The binder covered a strand of 6,7-dimethyl-8-ribityllumazine synthase from Rhodococcus erythropolis, together with the helices and loops flanking it. The binder itself was a 67-residue minibinder.

Target sequence: MVMSEIQGQRIAFIQATWHRNIVDRARDGFTDAIVELGYPKDTVDFFEVPGAFEIPLHARRLAKTGRYQAIVAAGLVVDGGIYRHDFVATAVIDGLMRVQLDTDVPVFSVVLTPHHFHEHAEHVDYFSTHFVKKGAEAARAVDATVKSLKALPTS

Starting binder sequence: SNFEAFRVIADSPEEIKIFLKVLVKHAKGKLSDDEIRKIGYANIRFNFPEDSDDAKEIFAYLDKLLQ

Folding the sequences together gives this model.
């Protein structure tokens, strides 16, 4: 009956579907690496949202369920429409920080805003390969943090 | 504090600088400058080779934010 038993043992992976051909690669890289680290594949629950702005609310709701020991947020934020990508990225990171501070569930951000992004085949291929690596990095960060938190004294 | 658990996976100095601004915003007045620097440096080192020009630029940016 220790405080570490209050949090669940699952991982939530929330991704935006905007530019899914690239963002799915972070999911692929994360999934491969987390399994290689010894987590059963079906420990990870996957959630899709239309865009990066929707991620903080979903992360908060999932954190409050008590099922998750970690929440990963993945998205690609680029210029488009009437909003600058730096405004969107800042709002998302700020919201994710607030979720962690409010809920004590660790949050890991793979919300990227690459400089000079264009949807050309060469850029898509480069960023797709790169996002696999970033997903794997997120898995290693999750594992390290979960182990570190489980080692803390309770109460 | 739970500030240490937040991890950003970043691809460029600009992305990590966004995180650093957010970190300082939330942590100022709650953590010492040294504690904030430790958290910021951990996130920088996770994403960039410590001796790279990118890492040096980001370290300097964090130090400036804390002035």
């Amino acid at each position: 009956m220790v405080m570490s038993e209050i949090q669940g043992q699952r991982i939530a992976f929330i991704q935006a579907t905007w530019h899914r051909n690239i963002v799915d690669r972070a999911r692929d890289g994360f999934t491969d690496a987390i399994v290689e680290l010894g987590y059963p594949k079906d420990t990870v629950d996957f959630f899709e949202v239309p865009g990066a702005f929707e991620i903080p609310l979903h992360a908060r709701r999932l954190a409050k369920t008590g099922r998750y020991q970690a929440i990963v947020a993945a998205g690609l934020v680029v210029d488009g429409g009437i909003y600058r990508h730096d405004f969107v990225a800042t709002a998302v990171i700020d919201g994710l920080m607030r979720v962690q501070l409010d809920t004590d569930v660790p949050v890991f951000s793979v919300v990227l805003t690459p400089h000079h992004f264009h949807e050309h085949a060469e850029h898509v291929d480069y960023f797709s390969t790169h996002f696999v690596k970033k997903g794997a990095e997120a898995a290693r960060a999750v594992d390290a943090t979960v182990k570190s938190l489980k080692a803390l004294p309770t109460s | 504090s739970n500030f240490e658990a937040f991890r950003v996976i970043a691809d460029s100095p600009e992305e990590i600088k966004i995180f650093l601004k957010v970190l300082v915003k939330h942590a100022k007045g709650k953590l010492s400058d040294d504690e904030i620097r430790k958290i910021g440096y951990a996130n920088i080192r996770f994403n960039f080779p410590e001796d790279s020009d990118d890492a040096k630029e980001i370290f300097a940016y964090l130090d400036k934010l804390l002035q």

All structures and outcomes were computed rather than measured, so every effect on binding is a prediction. Mutations refer to the binder, and residues numbered above 67 belong to the target.

The mutation p.Asn2Gln, in the binder's N-terminal loop, was predicted to reduce affinity. Asn2 had hydrogen-bonded to target Asp104 and the Gln100 backbone and rested against Leu101. Glutamine kept its main-chain bond to Gln100 but only touched Asp104, suggesting that the longer side chain misplaced the amide.

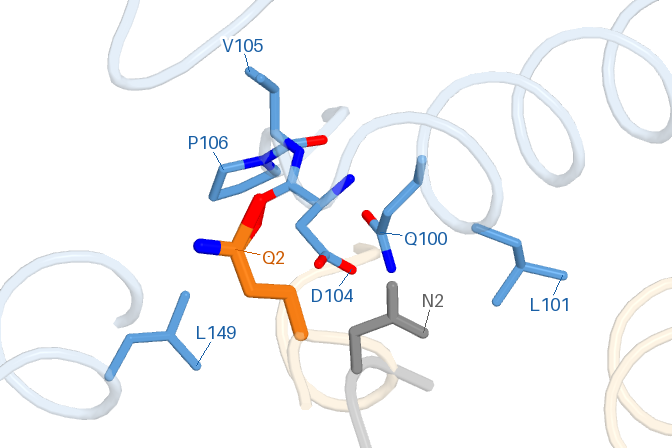
The p.Asn2Gln site near target Gln100, Leu101 and Asp104, with the old side chain gray, the new one orange and target residues blue. The close-ups each come from a single predicted structure, whose polar contacts are dashed; a bond that most other predictions lack is treated as absent in the text.

In the same loop, p.Ala5Tyr was expected to enhance affinity. Alanine had only grazed the target, whereas tyrosine reached Thr145 and Leu149, probably burying more nonpolar surface. This design became the running best.

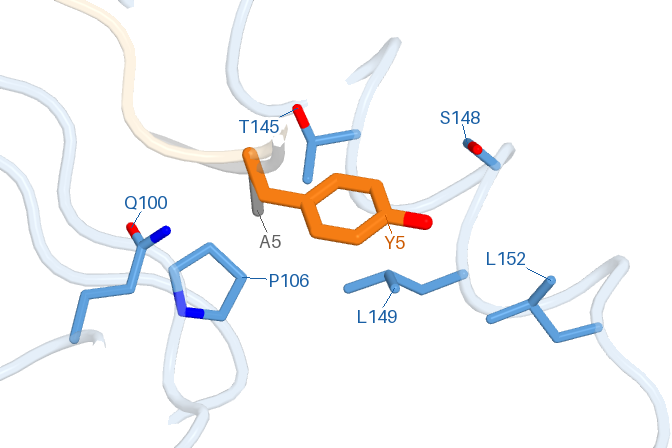
The p.Ala5Tyr site with target Thr145 and Leu149.

In the binder's first helix, p.Val22Tyr was predicted to be severely damaging. Valine had sat against target Ile93, Asp94 and Met97. With tyrosine, the complex could not be modelled reliably, perhaps because the ring did not fit between the helices.

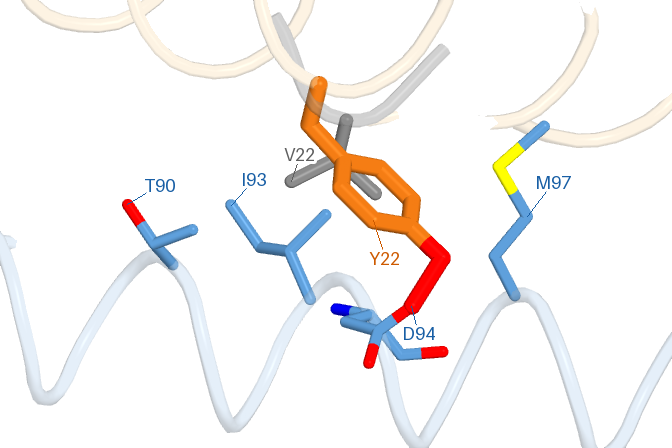
The p.Val22Tyr site with target Ile93, Asp94 and Met97.

With p.Phe6Trp, in the binder's first strand, predicted affinity was much lower. Phenylalanine had contacted target Leu96, Met97, Gln100 and Val107. Tryptophan lost Leu96 and Val107, suggesting that it was too bulky to settle into this hydrophobic patch.

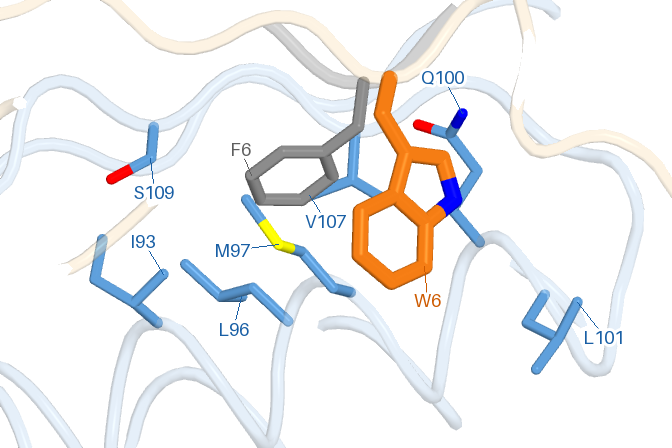
The p.Phe6Trp site with target Leu96, Met97, Gln100 and Val107.

Together, p.Arg7Lys and p.Phe19Leu were expected to reduce affinity sharply. Lys7 preserved the strand pairing and the contact with target Phe108 but lost Ala141. In the first helix, Leu19 only brushed Met97, against which phenylalanine had packed. Either shorter side chain could have been responsible.

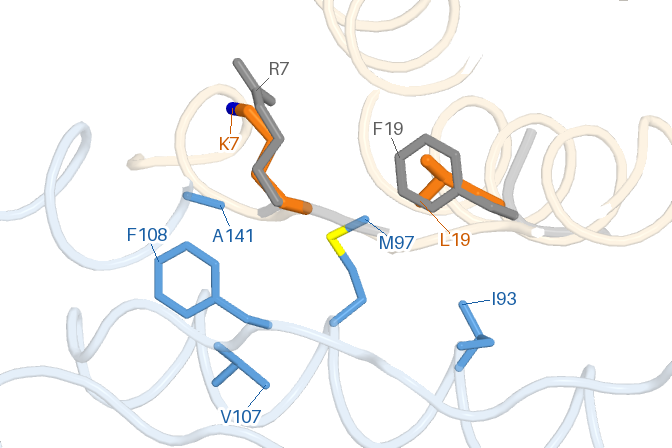
The p.Arg7Lys and p.Phe19Leu sites with target Met97, Phe108 and Ala141.

A design combining p.Asp11Pro and p.Glu15Ala had far lower predicted affinity. In the loop after the strand, proline gave up Asp11's hydrogen bond to target His130 and salt bridge with Lys134. In the first helix, alanine lost Glu15's hydrogen bond to the Thr113 backbone. Removing these polar anchors probably hurt, although their shares could not be separated.

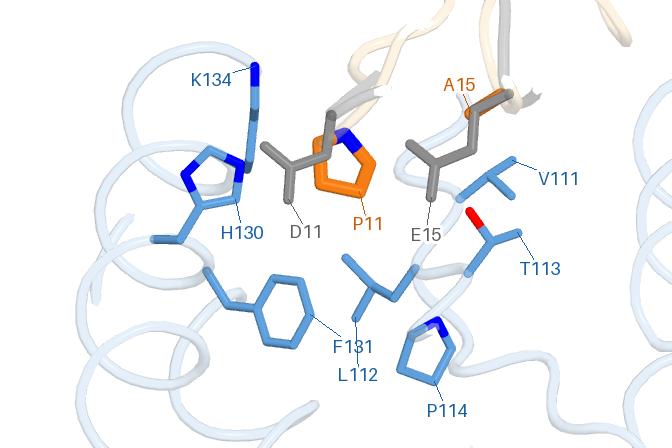
The p.Asp11Pro and p.Glu15Ala sites with target Thr113, His130 and Lys134.

The pair p.His26Met and p.Phe46Ile was predicted to be damaging. Met26, in the first helix, still touched target Met97 and Arg98 but lost Leu101 and the hydrogen bond to Asp94. Ile46, in the second helix, made no lasting contact where phenylalanine had met Glu137 and Ala141. Either loss might explain the decline.

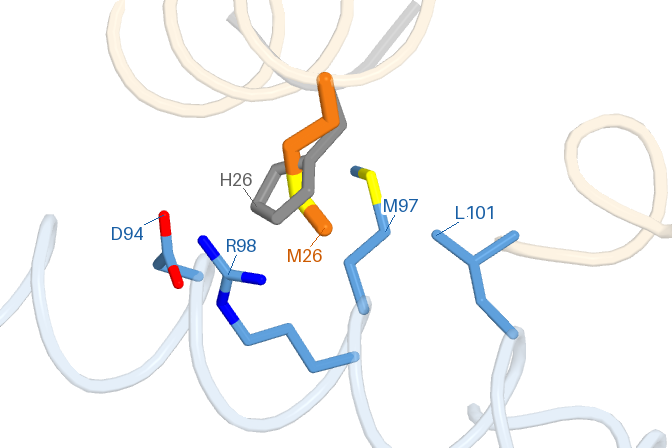
The p.His26Met site with target Asp94, Met97, Arg98 and Leu101.

Predicted affinity was lower with p.Asp11Tyr. Tyrosine spread across target Leu112, Pro114, Phe127 and His130 and hydrogen-bonded to Tyr126. This broader footprint apparently did not repay the loss of aspartate's bonds to His130 and Lys134.

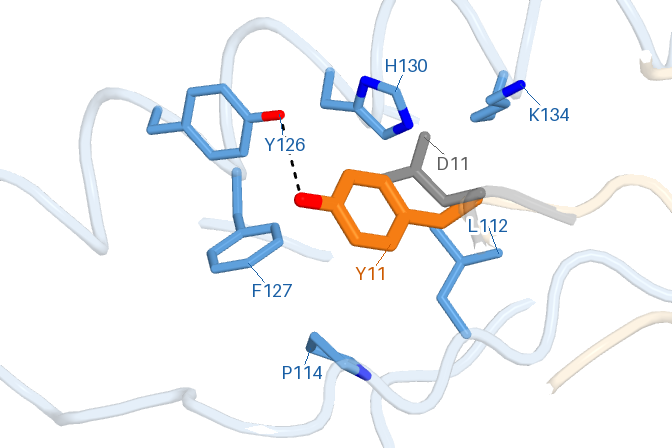
The p.Asp11Tyr site with target Tyr126, Phe127, His130 and Lys134.

Introduced together, p.Ala10Ser and p.His26Tyr were predicted to be advantageous. Tyr26 retained histidine's contacts, including the hydrogen bond to target Asp94, and added packing against that residue. Ser10, in the loop, lost alanine's main-chain bond to Lys134 and made only glancing contact, while binder Ile9 gained a backbone pairing with Val111. Neither mutation could be credited alone, and both entered the running best.

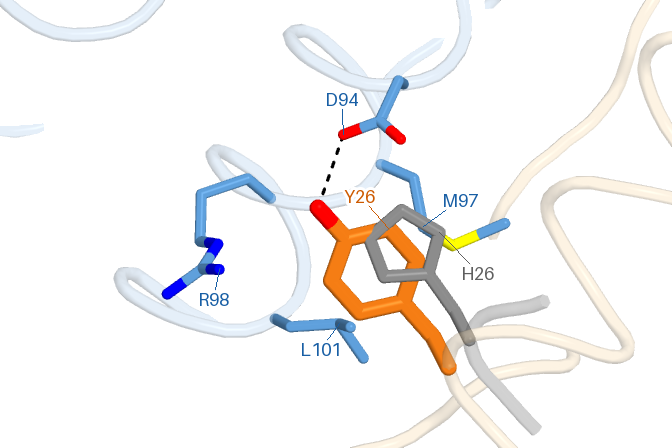
The p.His26Tyr site with target Asp94, Met97, Arg98 and Leu101.

The strand mutation p.Ile9Glu was expected to reduce affinity greatly. Isoleucine had lain against target Val110 and Ala138. Glutamate kept the backbone pairing but lost Ala138 and approached Glu137, so like-charge repulsion and poorer hydrophobic packing were likely causes.

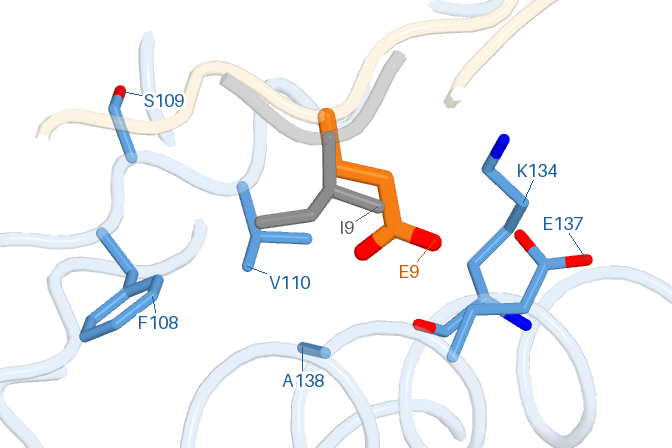
The p.Ile9Glu site with target Val110, Glu137 and Ala138.

For p.Lys25Tyr, in the first helix, predicted affinity was much lower. Lysine had formed a salt bridge with target Asp94, and tyrosine found no stable partner, pointing to the value of that charge pair.

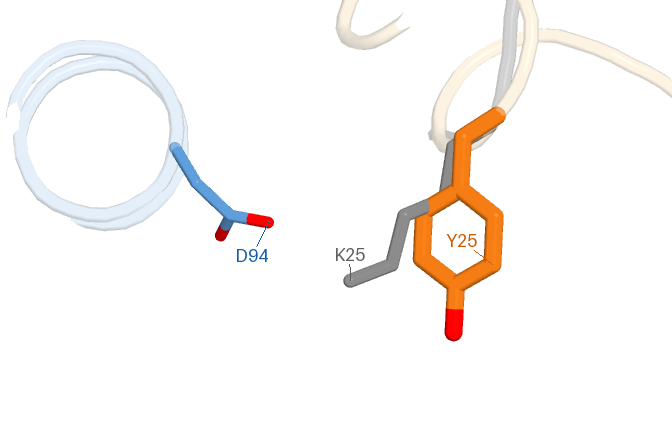
The p.Lys25Tyr site with target Asp94.

The mutation p.Phe6Leu was predicted to be tolerated, with affinity about unchanged. Leucine relinquished target Ile93, Gln100 and Ser109 but held Leu96, Met97 and Val107, which apparently sufficed. The running best kept phenylalanine.

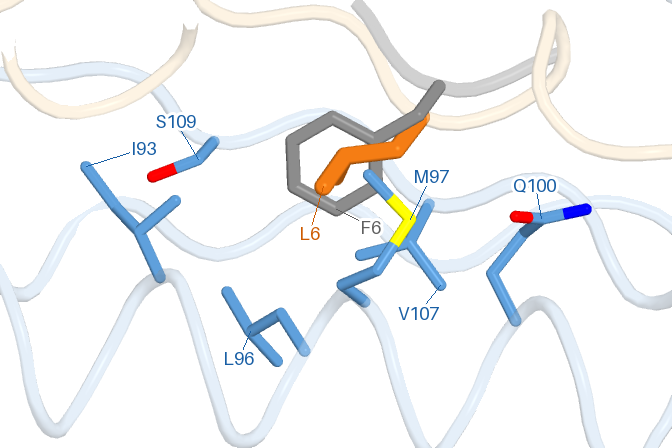
The p.Phe6Leu site with target Leu96, Met97 and Val107.

With p.Tyr5Leu, predicted affinity was higher. Tyrosine had by then been touching only target Leu149. Leucine kept that contact, added Gln100, Asp104 and Pro106, and paired its backbone with Val107. The branched side chain seemed to let the loop settle closer, and it was carried into the running best.

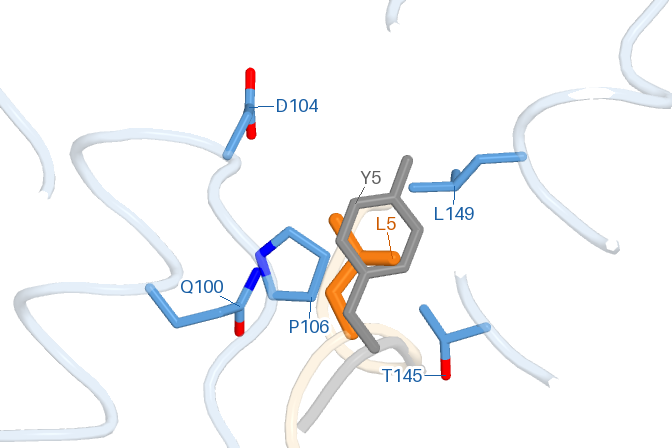
The p.Tyr5Leu site with target Gln100, Asp104, Pro106 and Leu149.

Nearby, p.Phe3Gly was predicted to be highly damaging. Phenylalanine's contact with target Leu101 vanished, as did binder Asn2's main-chain bond to Gln100. Glycine probably both removed a hydrophobic anchor and loosened the N-terminus.

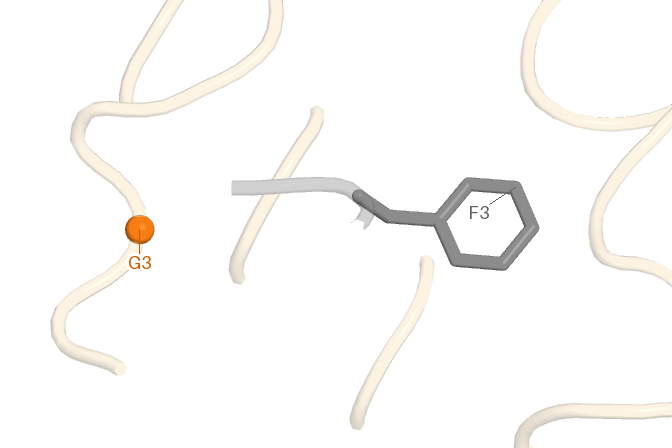
The p.Phe3Gly site, with the old binder laid onto the new pose and no target residue close enough to draw.

Applied to the updated running best, p.Ile9Glu gave far lower predicted affinity. Glutamate formed a salt bridge with target Lys134 but remained near Glu137 and lost isoleucine's contacts with Phe108, Val110 and Ala138. One ion pair seemed unable to replace that nonpolar packing.

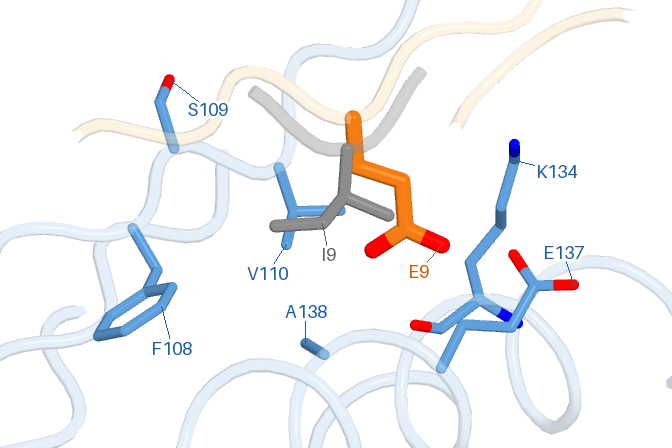
The p.Ile9Glu site with target Phe108, Val110, Lys134 and Glu137.

The loop mutation p.Ser10Lys was expected to reduce affinity substantially. Serine had rested on target Val111, whereas lysine hydrogen-bonded to the Val111 backbone and, through its own main chain, to Lys134. These local gains did not explain the result, although binder Leu5 lost several contacts, including its pairing with Val107.

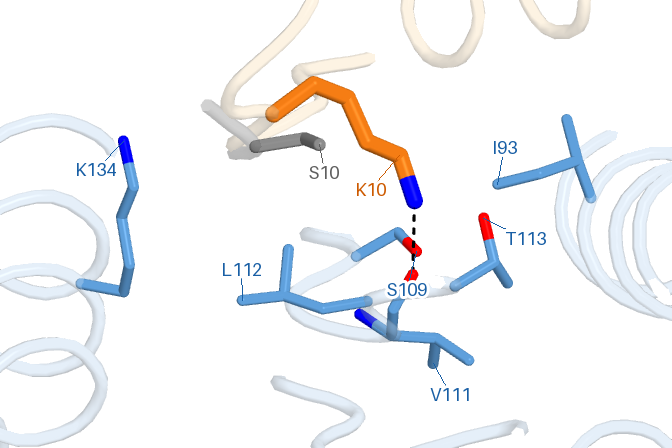
The p.Ser10Lys site with target Val111 and Lys134.

Predicted affinity was lower for p.Phe6His. Histidine reached the same target residues as phenylalanine and hydrogen-bonded to Ser109. Since leucine had been tolerated and tryptophan had not, the site appeared to prefer a nonpolar side chain of moderate size, and burying a polar ring was probably costly.

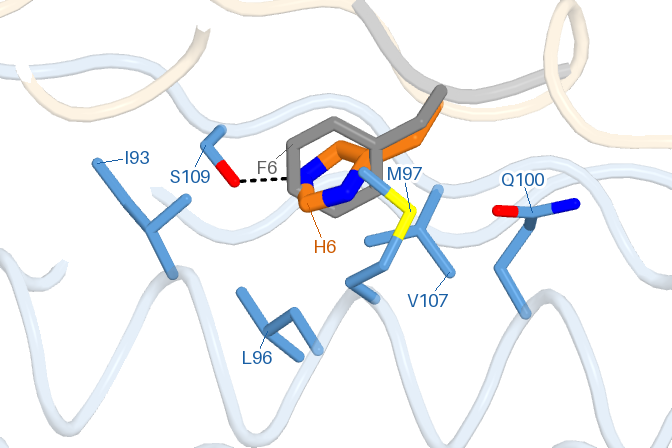
The p.Phe6His site with target Leu96, Met97, Val107 and Ser109.

In the strand, p.Arg7Gly was predicted to be severely damaging. Glycine stayed paired with target Ser109 but lost arginine's backbone bond to Val107 and its packing against Phe108. Its flexibility may also have destabilized the strand.

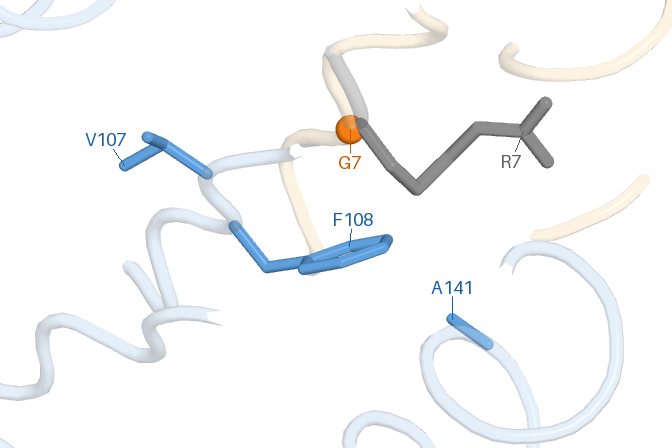
The p.Arg7Gly site with target Val107 and Phe108.

The best design overall differed from the start by p.Ala5Leu, p.Ala10Ser and p.His26Tyr, and its predicted affinity was much higher, with a confidently modelled interface.

Final binder sequence: SNFELFRVISDSPEEIKIFLKVLVKYAKGKLSDDEIRKIGYANIRFNFPEDSDDAKEIFAYLDKLLQ

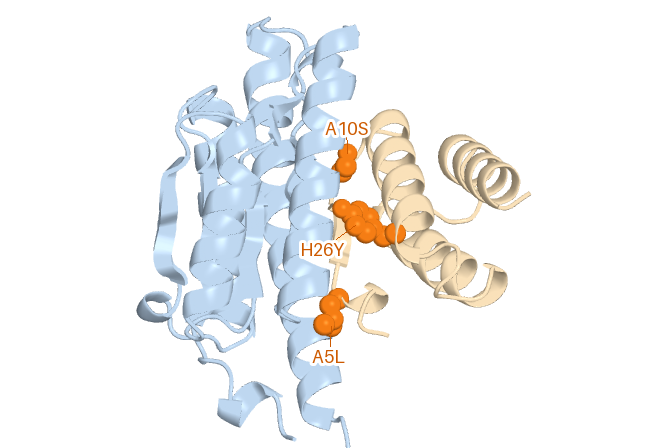
The final complex, with the target pale blue, the binder pale orange and side chains that differ from the start as orange spheres.

Overall, the predictions favored a binder strand paired with target Val107, Ser109 and Val111 and flanked by well-fitted hydrophobic side chains. These were Phe3 against Leu101, Leu5 between Pro106 and Leu149, phenylalanine or leucine at position 6 against Leu96 and Met97, and Ile9 over Val110 and Ala138. Arg7 lay along Phe108, and Asn2 and Asp11 supplied polar anchors at either end.

Along the binder's first helix, the predictions favored compact Val22, positively charged Lys25 opposite target Asp94, and a hydrogen-bonding ring at position 26. Support for that ring, and for Ser10, Glu15, Phe19 and Phe46, came from paired mutations. The models disfavored glycine at positions 3 and 7, oversized rings at 6 and 22, a polar ring at 6, an acid at 9 beside target Glu137, lysine at 10, and trading the charges at 11 or 25 for aromatic bulk.